A nanobody against a phage tail assembly protein

The surface that this nanobody covered on its target, a tail assembly protein from an unclassified Caudoviricetes phage, consisted of strands dotted with acidic side chains and an adjoining, largely hydrophobic patch contributed in part by helices. All structures and outcomes described here were computed, and no affinity was measured.

Target sequence: MSDLVIELKKPYIFEGEEFKVIDLSGLENLTGVDLIAAKKQFTQGGNFSAVLSVDPEYCAILAAKVLKQPDEFITYMPAHLYTKVTSRVTGFLNGGDE

Starting nanobody: QVQLVESGGGSVQAGGSLRLSCAASGKPLSSLNLGWFRQAPGKEREGVAALYGRKGLPYYADSVKGRFTVSLDNAKNTVYLQMNSLKPEDTALYYCAASSSGLLVLSSPRRYDYWGQGTQVTVSA

Folding the sequences together gives this model.
Amino acid sequence: MSDLVIELKKPYIFEGEEFKVIDLSGLENLTGVDLIAAKKQFTQGGNFSAVLSVDPEYCAILAAKVLKQPDEFITYMPAHLYTKVTSRVTGFLNGGDE
Amino acid sequence: QVQLVESGGGSVQAGGSLRLSCAASGKPLSSLNLGWFRQAPGKEREGVAALYGRKGLPYYADSVKGRFTVSLDNAKNTVYLQMNSLKPEDTALYYCAASSSGLLVLSSPRRYDYWGQGTQVTVSA
Repeated sequence: MSDLVIELKKPYIFEGEEFKVIDLSGLENLTGVDLIAAKKQFTQGGNFSAVLSVDPEYCAILAAKVLKQPDEFITYMPAHLYTKVTSRVTGFLNGGDE
Repeated sequence: QVQLVESGGGSVQAGGSLRLSCAASGKPLSSLNLGWFRQAPGKEREGVAALYGRKGLPYYADSVKGRFTVSLDNAKNTVYLQMNSLKPEDTALYYCAASSSGLLVLSSPRRYDYWGQGTQVTVSA
């Protein structure tokens, strides 16, 4: 089970703000309605995935929703942070037992 | 709603110490992002220290690192700012702030939803 609190050794700078913690614990509050809305957004971008929960772009949409940030907050991350964030969402969606 | 009340401000000579307190009601501080901000006359409000309450993770502005310590007393639902080796440039109105956001930002007052009234700290040369 992945920890949903990400502490940033090197702060992430987005639109002039310096972020030191990204806490994805709000994922615990998502409902099927939220997942369906994210799927709509994902498909409107022309995207397709056989398994949405492992698609980083779908997971990025959910992460942005949970953090109440624009999609660019996630997609402009350095690659290692983007991968870490989207992987944590995948782990949450597929982890099930918690 | 969260209400925040600061206390512990006052006047002190340079090199001295003060401890600020921020008592909260409405929500456990351990579920919130907590910030200490300060504003000197004619200047913008600046972040001094922050605490990610859920994990107890502290962060400090460079200007106060090693001199200021933030801590949380869950039993009293109170966050503290211990200020040591105070300098005249630390003179300001100090505010406690809180946010339920999952993002900790030290430098941006706009990210904090709840604010105290402020407590004055004055450091004499």

Residues are numbered sequentially along each chain, without an antibody scheme. The binder's CDR2 (contact positions 52 to 59) lay over target Asp3, Val5, Glu7, Val21 and Asp23. Its CDR3 (102 to 111) paired backbone to backbone with the target around Lys20 to Asp23, set Leu103 into the hydrophobic patch and directed two arginines toward target Glu17. Each variant was made from the best design so far, called the reference, and compared with it.

The first variant combined Tyr52→Asn with Tyr59→Glu and was expected to be a much weaker binder. Binder Tyr52 had covered target Val5 and Val21 and hydrogen-bonded to Asp23, while Tyr59 had hydrogen-bonded to target Glu7. No reliable complex emerged. Losing two rings and placing a carboxylate beside Glu7 could both have contributed.

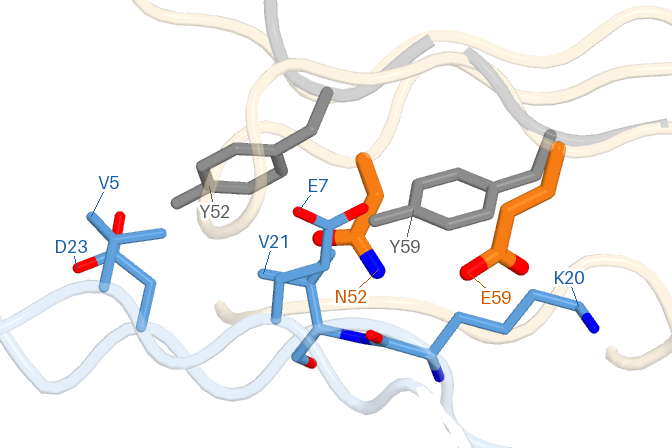
Tyr52→Asn and Tyr59→Glu overlaid on the earlier pose, with old side chains gray, new ones orange and target Val5, Glu7, Lys20, Val21 and Asp23 blue. Dashes in these pictures mark polar contacts in a single prediction; the text goes by what most predictions agree on, which may be fewer bonds.

Leu106→Val was expected to leave affinity about unchanged. The leucine had rested against target Lys20, whereas the shorter valine made no consistent contact, suggesting that this packing was worth little. The starting design remained the reference.

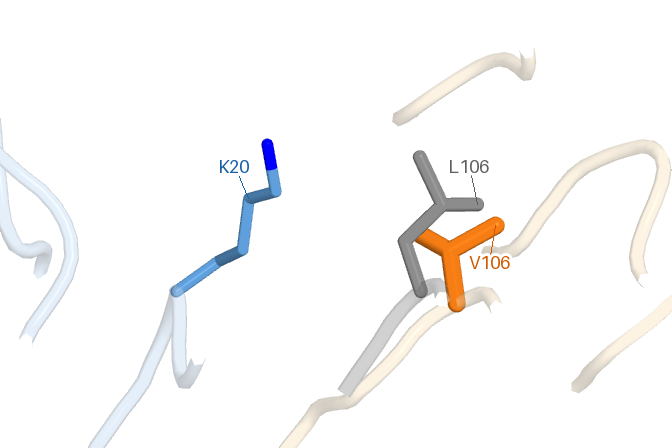
Leu106→Val with target Lys20.

Leu104→Phe was expected to reduce affinity. The leucine had lain against target Val21, with its backbone hydrogen-bonded to Lys20 and Val21. The variant could not be placed with confidence, perhaps because a rigid ring fitted poorly where the two backbones met.

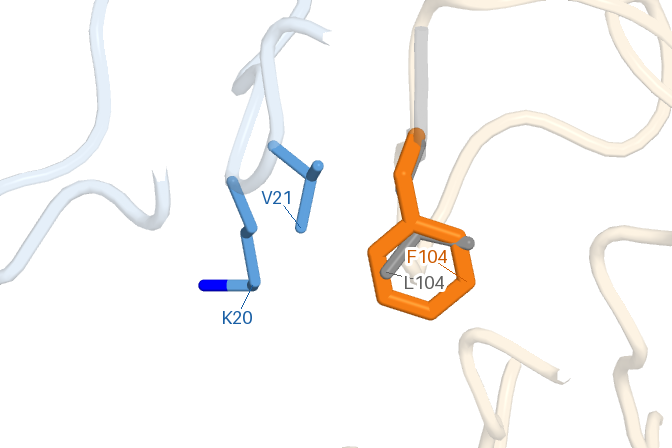
Leu104→Phe with target Lys20 and Val21.

With Gly102→Pro, the nanobody was expected to be a stronger binder. Glycine had offered only a backbone hydrogen bond to target Asp23. Proline kept that bond and added packing against Asp23 and Leu67, and its ring may also have steadied the loop. This variant became the reference.

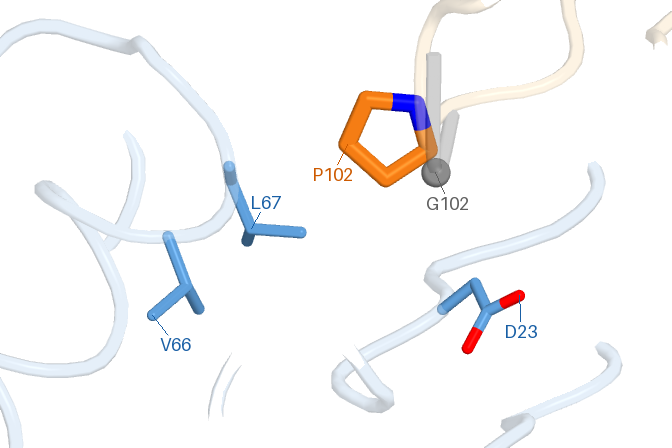
Gly102→Pro with target Asp23, Val66 and Leu67.

Leu103→Phe was expected to reduce affinity sharply. The leucine had nestled among target Phe19, Ile22, Leu67, Gln69 and Phe73, but phenylalanine reached only Phe19 and Gln69. The flat, larger side chain apparently could not settle into a space that suited a branched one.

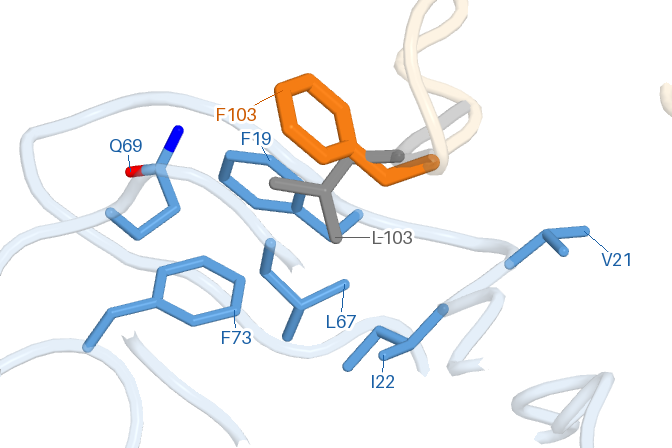
Leu103→Phe with target Phe19, Ile22, Leu67, Gln69 and Phe73.

Tyr52→Asp together with Ser108→Thr gave what was expected to be a far weaker binder. Its binding mode was uncertain. Aspartate would put a negative charge near target Asp23 and uncover the two valines, while threonine added a methyl group where serine had hydrogen-bonded to target Glu17. The first seems the harsher change, though neither was tried alone.

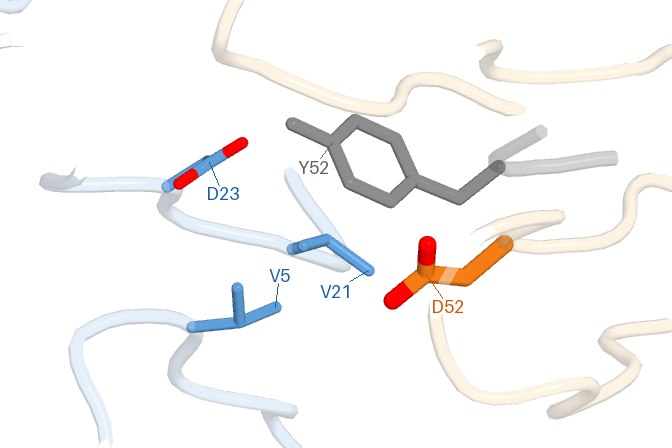
Tyr52→Asp with target Val5, Val21 and Asp23.

The next variant carried Lys55→Arg, Val105→Phe, Leu106→Ser and Arg110→Ala, which were expected to reduce affinity greatly. No dependable pose was found. Position 55 kept its charge, but alanine could not replace the salt bridge from Arg110 to target Glu17, and a ring at 105 may have crowded target Phe19. Leu106 had only grazed the target.

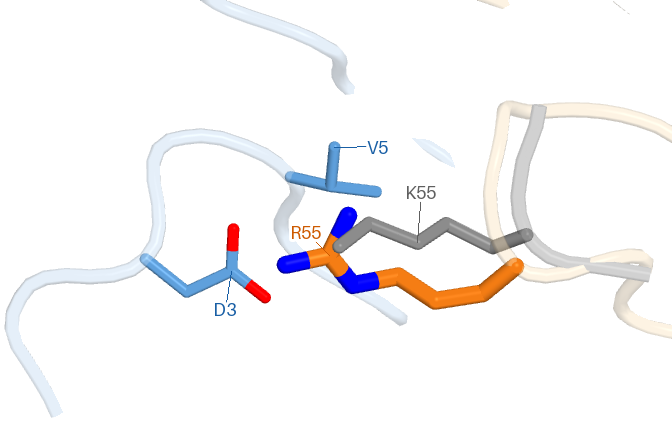
Lys55→Arg overlaid on the earlier pose, with target Asp3 and Val5.

Arg54→Ser, Leu57→Thr, Pro102→Gly and Leu103→Phe were likewise expected to make a much weaker binder. The complex was poorly defined. This set removed the salt bridge from Arg54 to target Asp23, shortened the side chain lying on target Glu7, undid the proline and repeated the unfavorable phenylalanine, leaving several plausible causes.

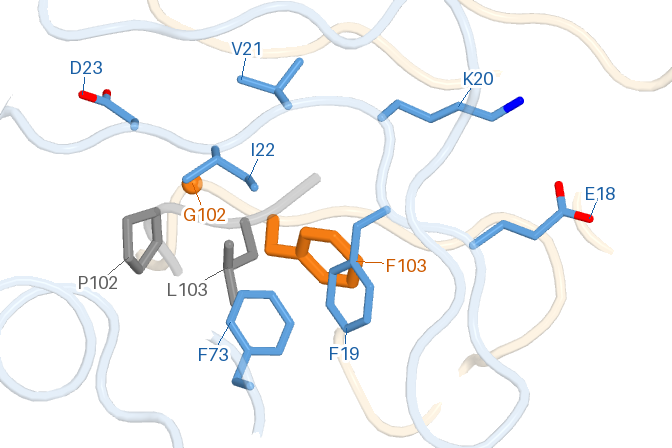
Leu103→Phe and Pro102→Gly overlaid on the earlier pose, with target Phe19, Ile22, Asp23 and Phe73.

For Tyr52→Lys with Leu106→Ile, affinity was expected to be greatly reduced. The variant had no trustworthy placement. Lysine might in principle pair with target Asp23, but it offers no broad face for Val5 and Val21. That seems a likelier cause than the conservative edit at the lightly engaged position 106.

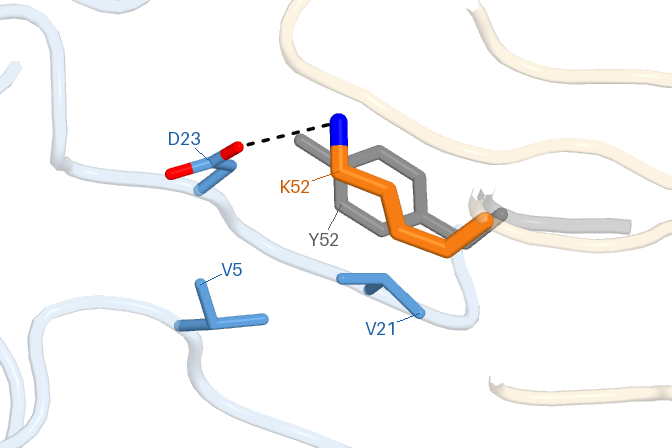
Tyr52→Lys with target Val5, Val21 and Asp23.

A variant bearing Arg54→Glu, Leu103→Gly, Leu104→Lys and Ser108→Arg was expected to be a far weaker binder. Its contacts could not be assigned. The edits reversed the charge facing target Asp23, removed the side chain that filled the hydrophobic patch, put a charge over target Val21 and enlarged the serine beside Glu17. Their effects could not be separated.

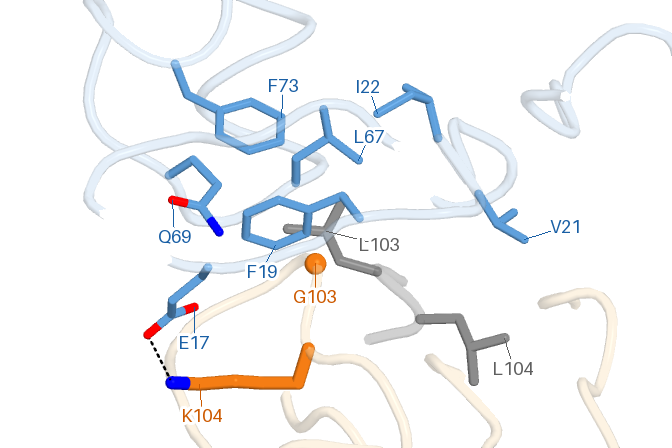
Leu103→Gly and Leu104→Lys with target Phe19, Val21, Ile22, Leu67 and Phe73.

The exchange of Arg54→Lys and Lys55→Arg was expected to enhance affinity. Lys54 retained the salt bridge to target Asp23 and the hydrogen bond to Ser25, and Arg55 retained the salt bridge to Asp3 and the packing on Val5. These unchanged contacts did not explain the gain. Both edits were carried into the new reference.

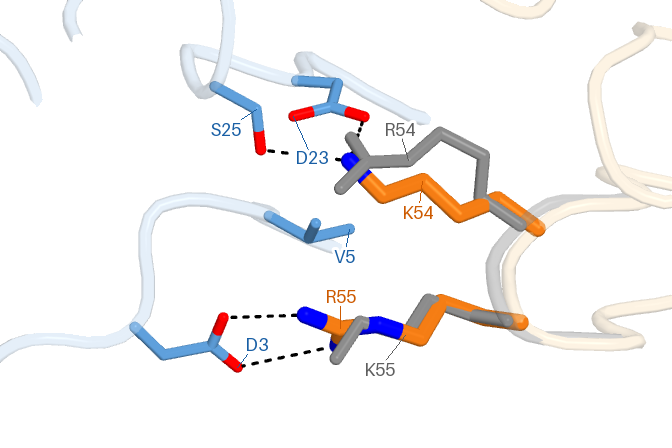
Arg54→Lys and Lys55→Arg with target Asp3, Val5, Asp23 and Ser25.

Tyr52→Gly, Leu103→Ile, Val105→Thr and Arg111→Lys were together expected to reduce affinity steeply. No convincing complex formed in the model. Glycine removed the ring over the target's valines, and the milder edits altered three side chains that had all touched target Phe19, so packing may have suffered in both loops.

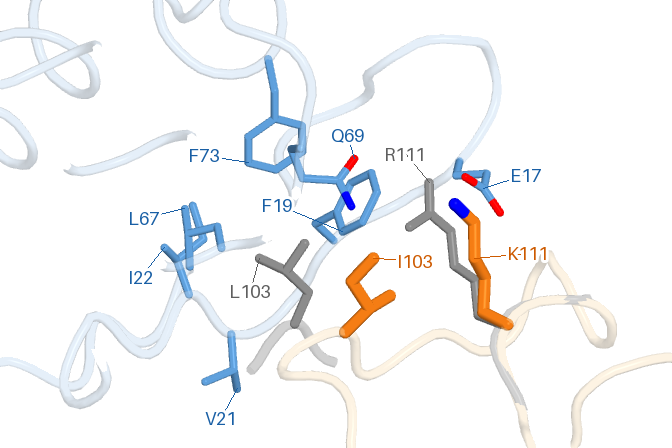
Leu103→Ile and Arg111→Lys overlaid on the earlier pose, with target Glu17, Phe19, Ile22 and Leu67.

Tyr52→Phe produced what was expected to be a stronger binder. Phenylalanine gave up the hydrogen bond to target Asp23 but still lay against Val5, Val21 and Asp23. The ring therefore appeared to matter more than the hydroxyl, perhaps because binder Lys54 already gave Asp23 a polar partner. This variant became the reference.

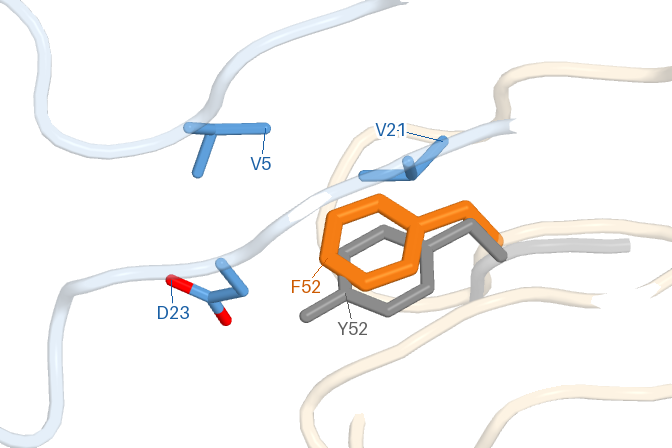
Tyr52→Phe with target Val5, Val21 and Asp23.

Leu57→Phe was expected to reduce affinity substantially. Both residues packed against target Glu7, so the contacts offered no explanation.

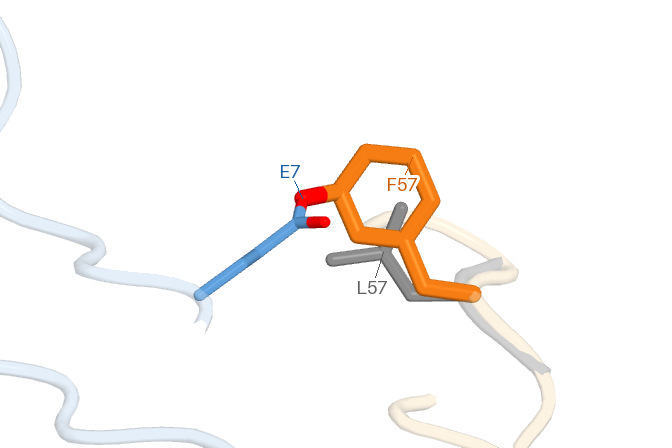
Leu57→Phe with target Glu7.

Combining Leu57→Thr with Arg111→Asp was expected to yield a much weaker binder. The pose became uncertain. Arg111 had leaned on target Phe19 and formed a salt bridge with Glu17, which aspartate would instead tend to repel. The smaller threonine may also have lost packing on target Glu7.

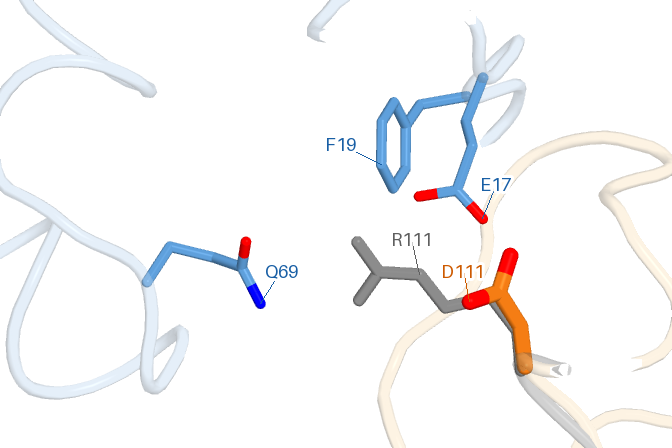
Arg111→Asp overlaid on the earlier pose, with target Glu17, Phe19 and Gln69.

Phe52→Asn, Lys54→Arg, Leu104→Trp and Arg110→Ala were expected to reduce affinity by a wide margin. No binding mode stood out. Arginine at 54 had served in earlier references, so the likelier causes were the missing ring at 52, the bulky indole beside target Lys20 and Val21, and the lost salt bridge to Glu17.

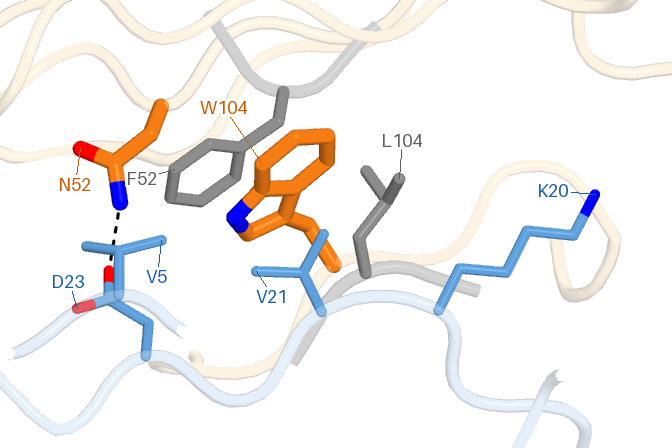
Leu104→Trp and Phe52→Asn with target Val5, Lys20, Val21 and Asp23.

With Arg55→Asn and Ser108→Arg, the design was expected to be a far weaker binder. It could not be positioned reliably. Asparagine lacked the charge to pair with target Asp3. Arginine at 108 would complement target Glu17 in charge, but may have been too large for a site already served by binder Arg110 and Arg111.

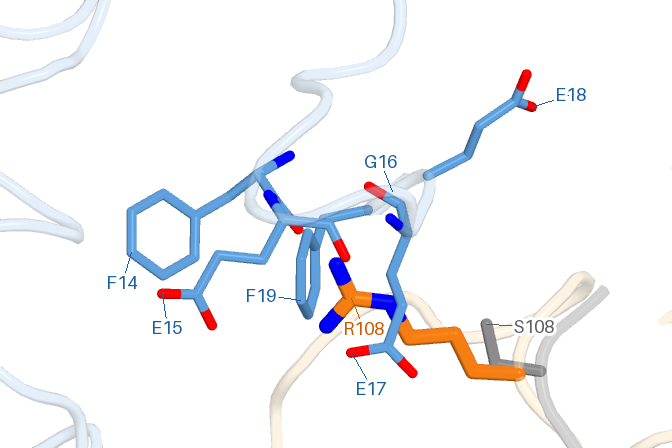
Ser108→Arg overlaid on the earlier pose, with target Phe14 through Phe19.

Lys54→Leu with Pro102→Phe was expected to reduce affinity severely. The modelled complex was again unreliable. Leucine could supply neither the salt bridge to target Asp23 nor the hydrogen bond to Ser25, and phenylalanine may have overfilled the space that proline occupied beside target Leu67.

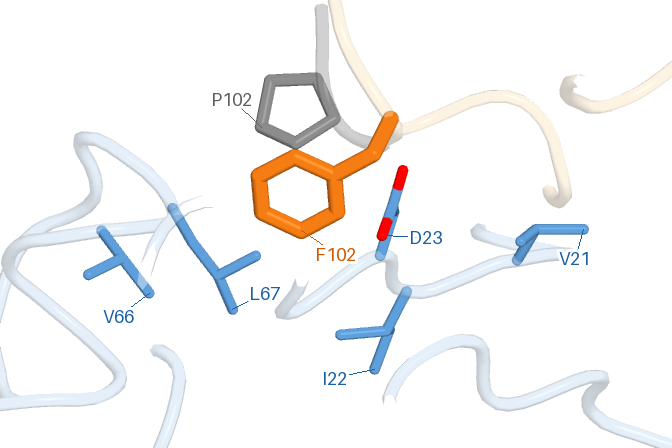
Pro102→Phe with target Val21, Ile22, Asp23, Val66 and Leu67.

Leu57→Phe, Val105→Ala, Leu106→Val and Ser107→Asn were together expected to enhance affinity. Ala105 still touched target Phe19, and Val106 now packed against Glu18 and Lys20 and made a new backbone hydrogen bond to Glu18. Phe57 lay on target Glu7, as did binder Tyr59, while position 107 remained without a lasting contact. The smaller side chains may have let CDR3 lie closer to the strand, but no single edit could be credited: tried alone in earlier references, Val106 had been neutral and Phe57 strongly unfavorable. All four were carried forward.

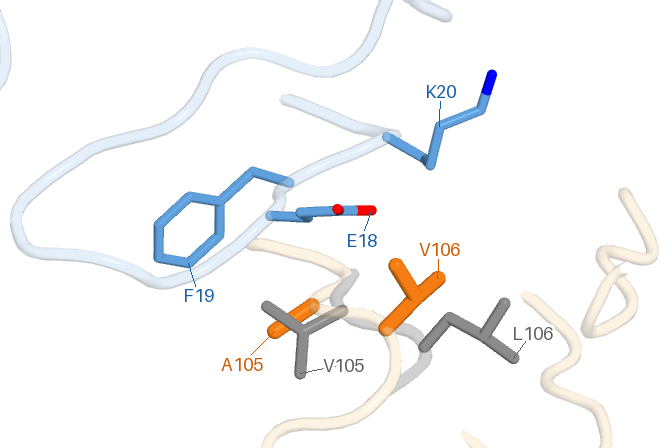
Leu106→Val and Val105→Ala with target Glu18, Phe19 and Lys20.

This last variant was the best overall. It had a confidently modelled interface and was expected to be a much stronger binder than the starting nanobody.

Final sequence: QVQLVESGGGSVQAGGSLRLSCAASGKPLSSLNLGWFRQAPGKEREGVAALFGKRGFPYYADSVKGRFTVSLDNAKNTVYLQMNSLKPEDTALYYCAASSSPLLAVNSPRRYDYWGQGTQVTVSA

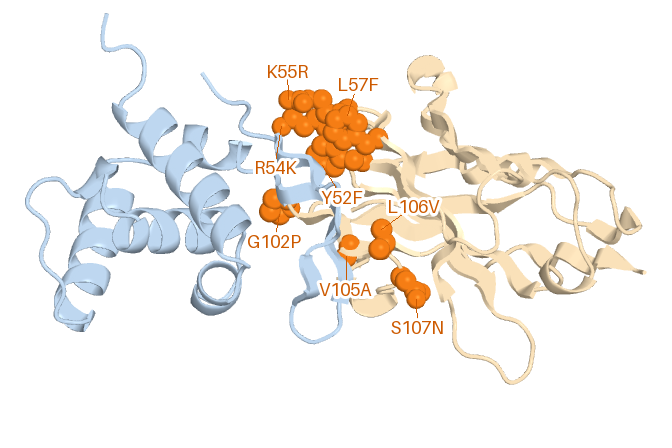
The final complex, with the target pale blue, the binder pale orange and side chains that differ from the start shown as orange spheres.

For this target, the predictions favored a CDR3 whose backbone paired with the stretch from Glu18 to Asp23. They favored proline at binder position 102, beside target Leu67, and leucine at both 103, in the hydrophobic patch, and 104, over target Val21. Phenylalanine was unfavorable at either leucine. In CDR2 they favored an aromatic ring at 52 over target Val5 and Val21, with phenylalanine ahead of tyrosine. Alanine at 105, valine at 106, asparagine at 107 and phenylalanine at 57 were favored only as a set.

Around this core, the predictions favored positive charge facing the target's acids: Lys54 at Asp23, Arg55 at Asp3, and Arg110 and Arg111 at Glu17. The best design also kept Tyr59 and Ser108 as hydrogen-bond partners for target Glu7 and Glu17. Although the evidence came from combined edits, the predictions argued against removing the ring at 52, giving up those salt bridges or placing carboxylates opposite the target's own.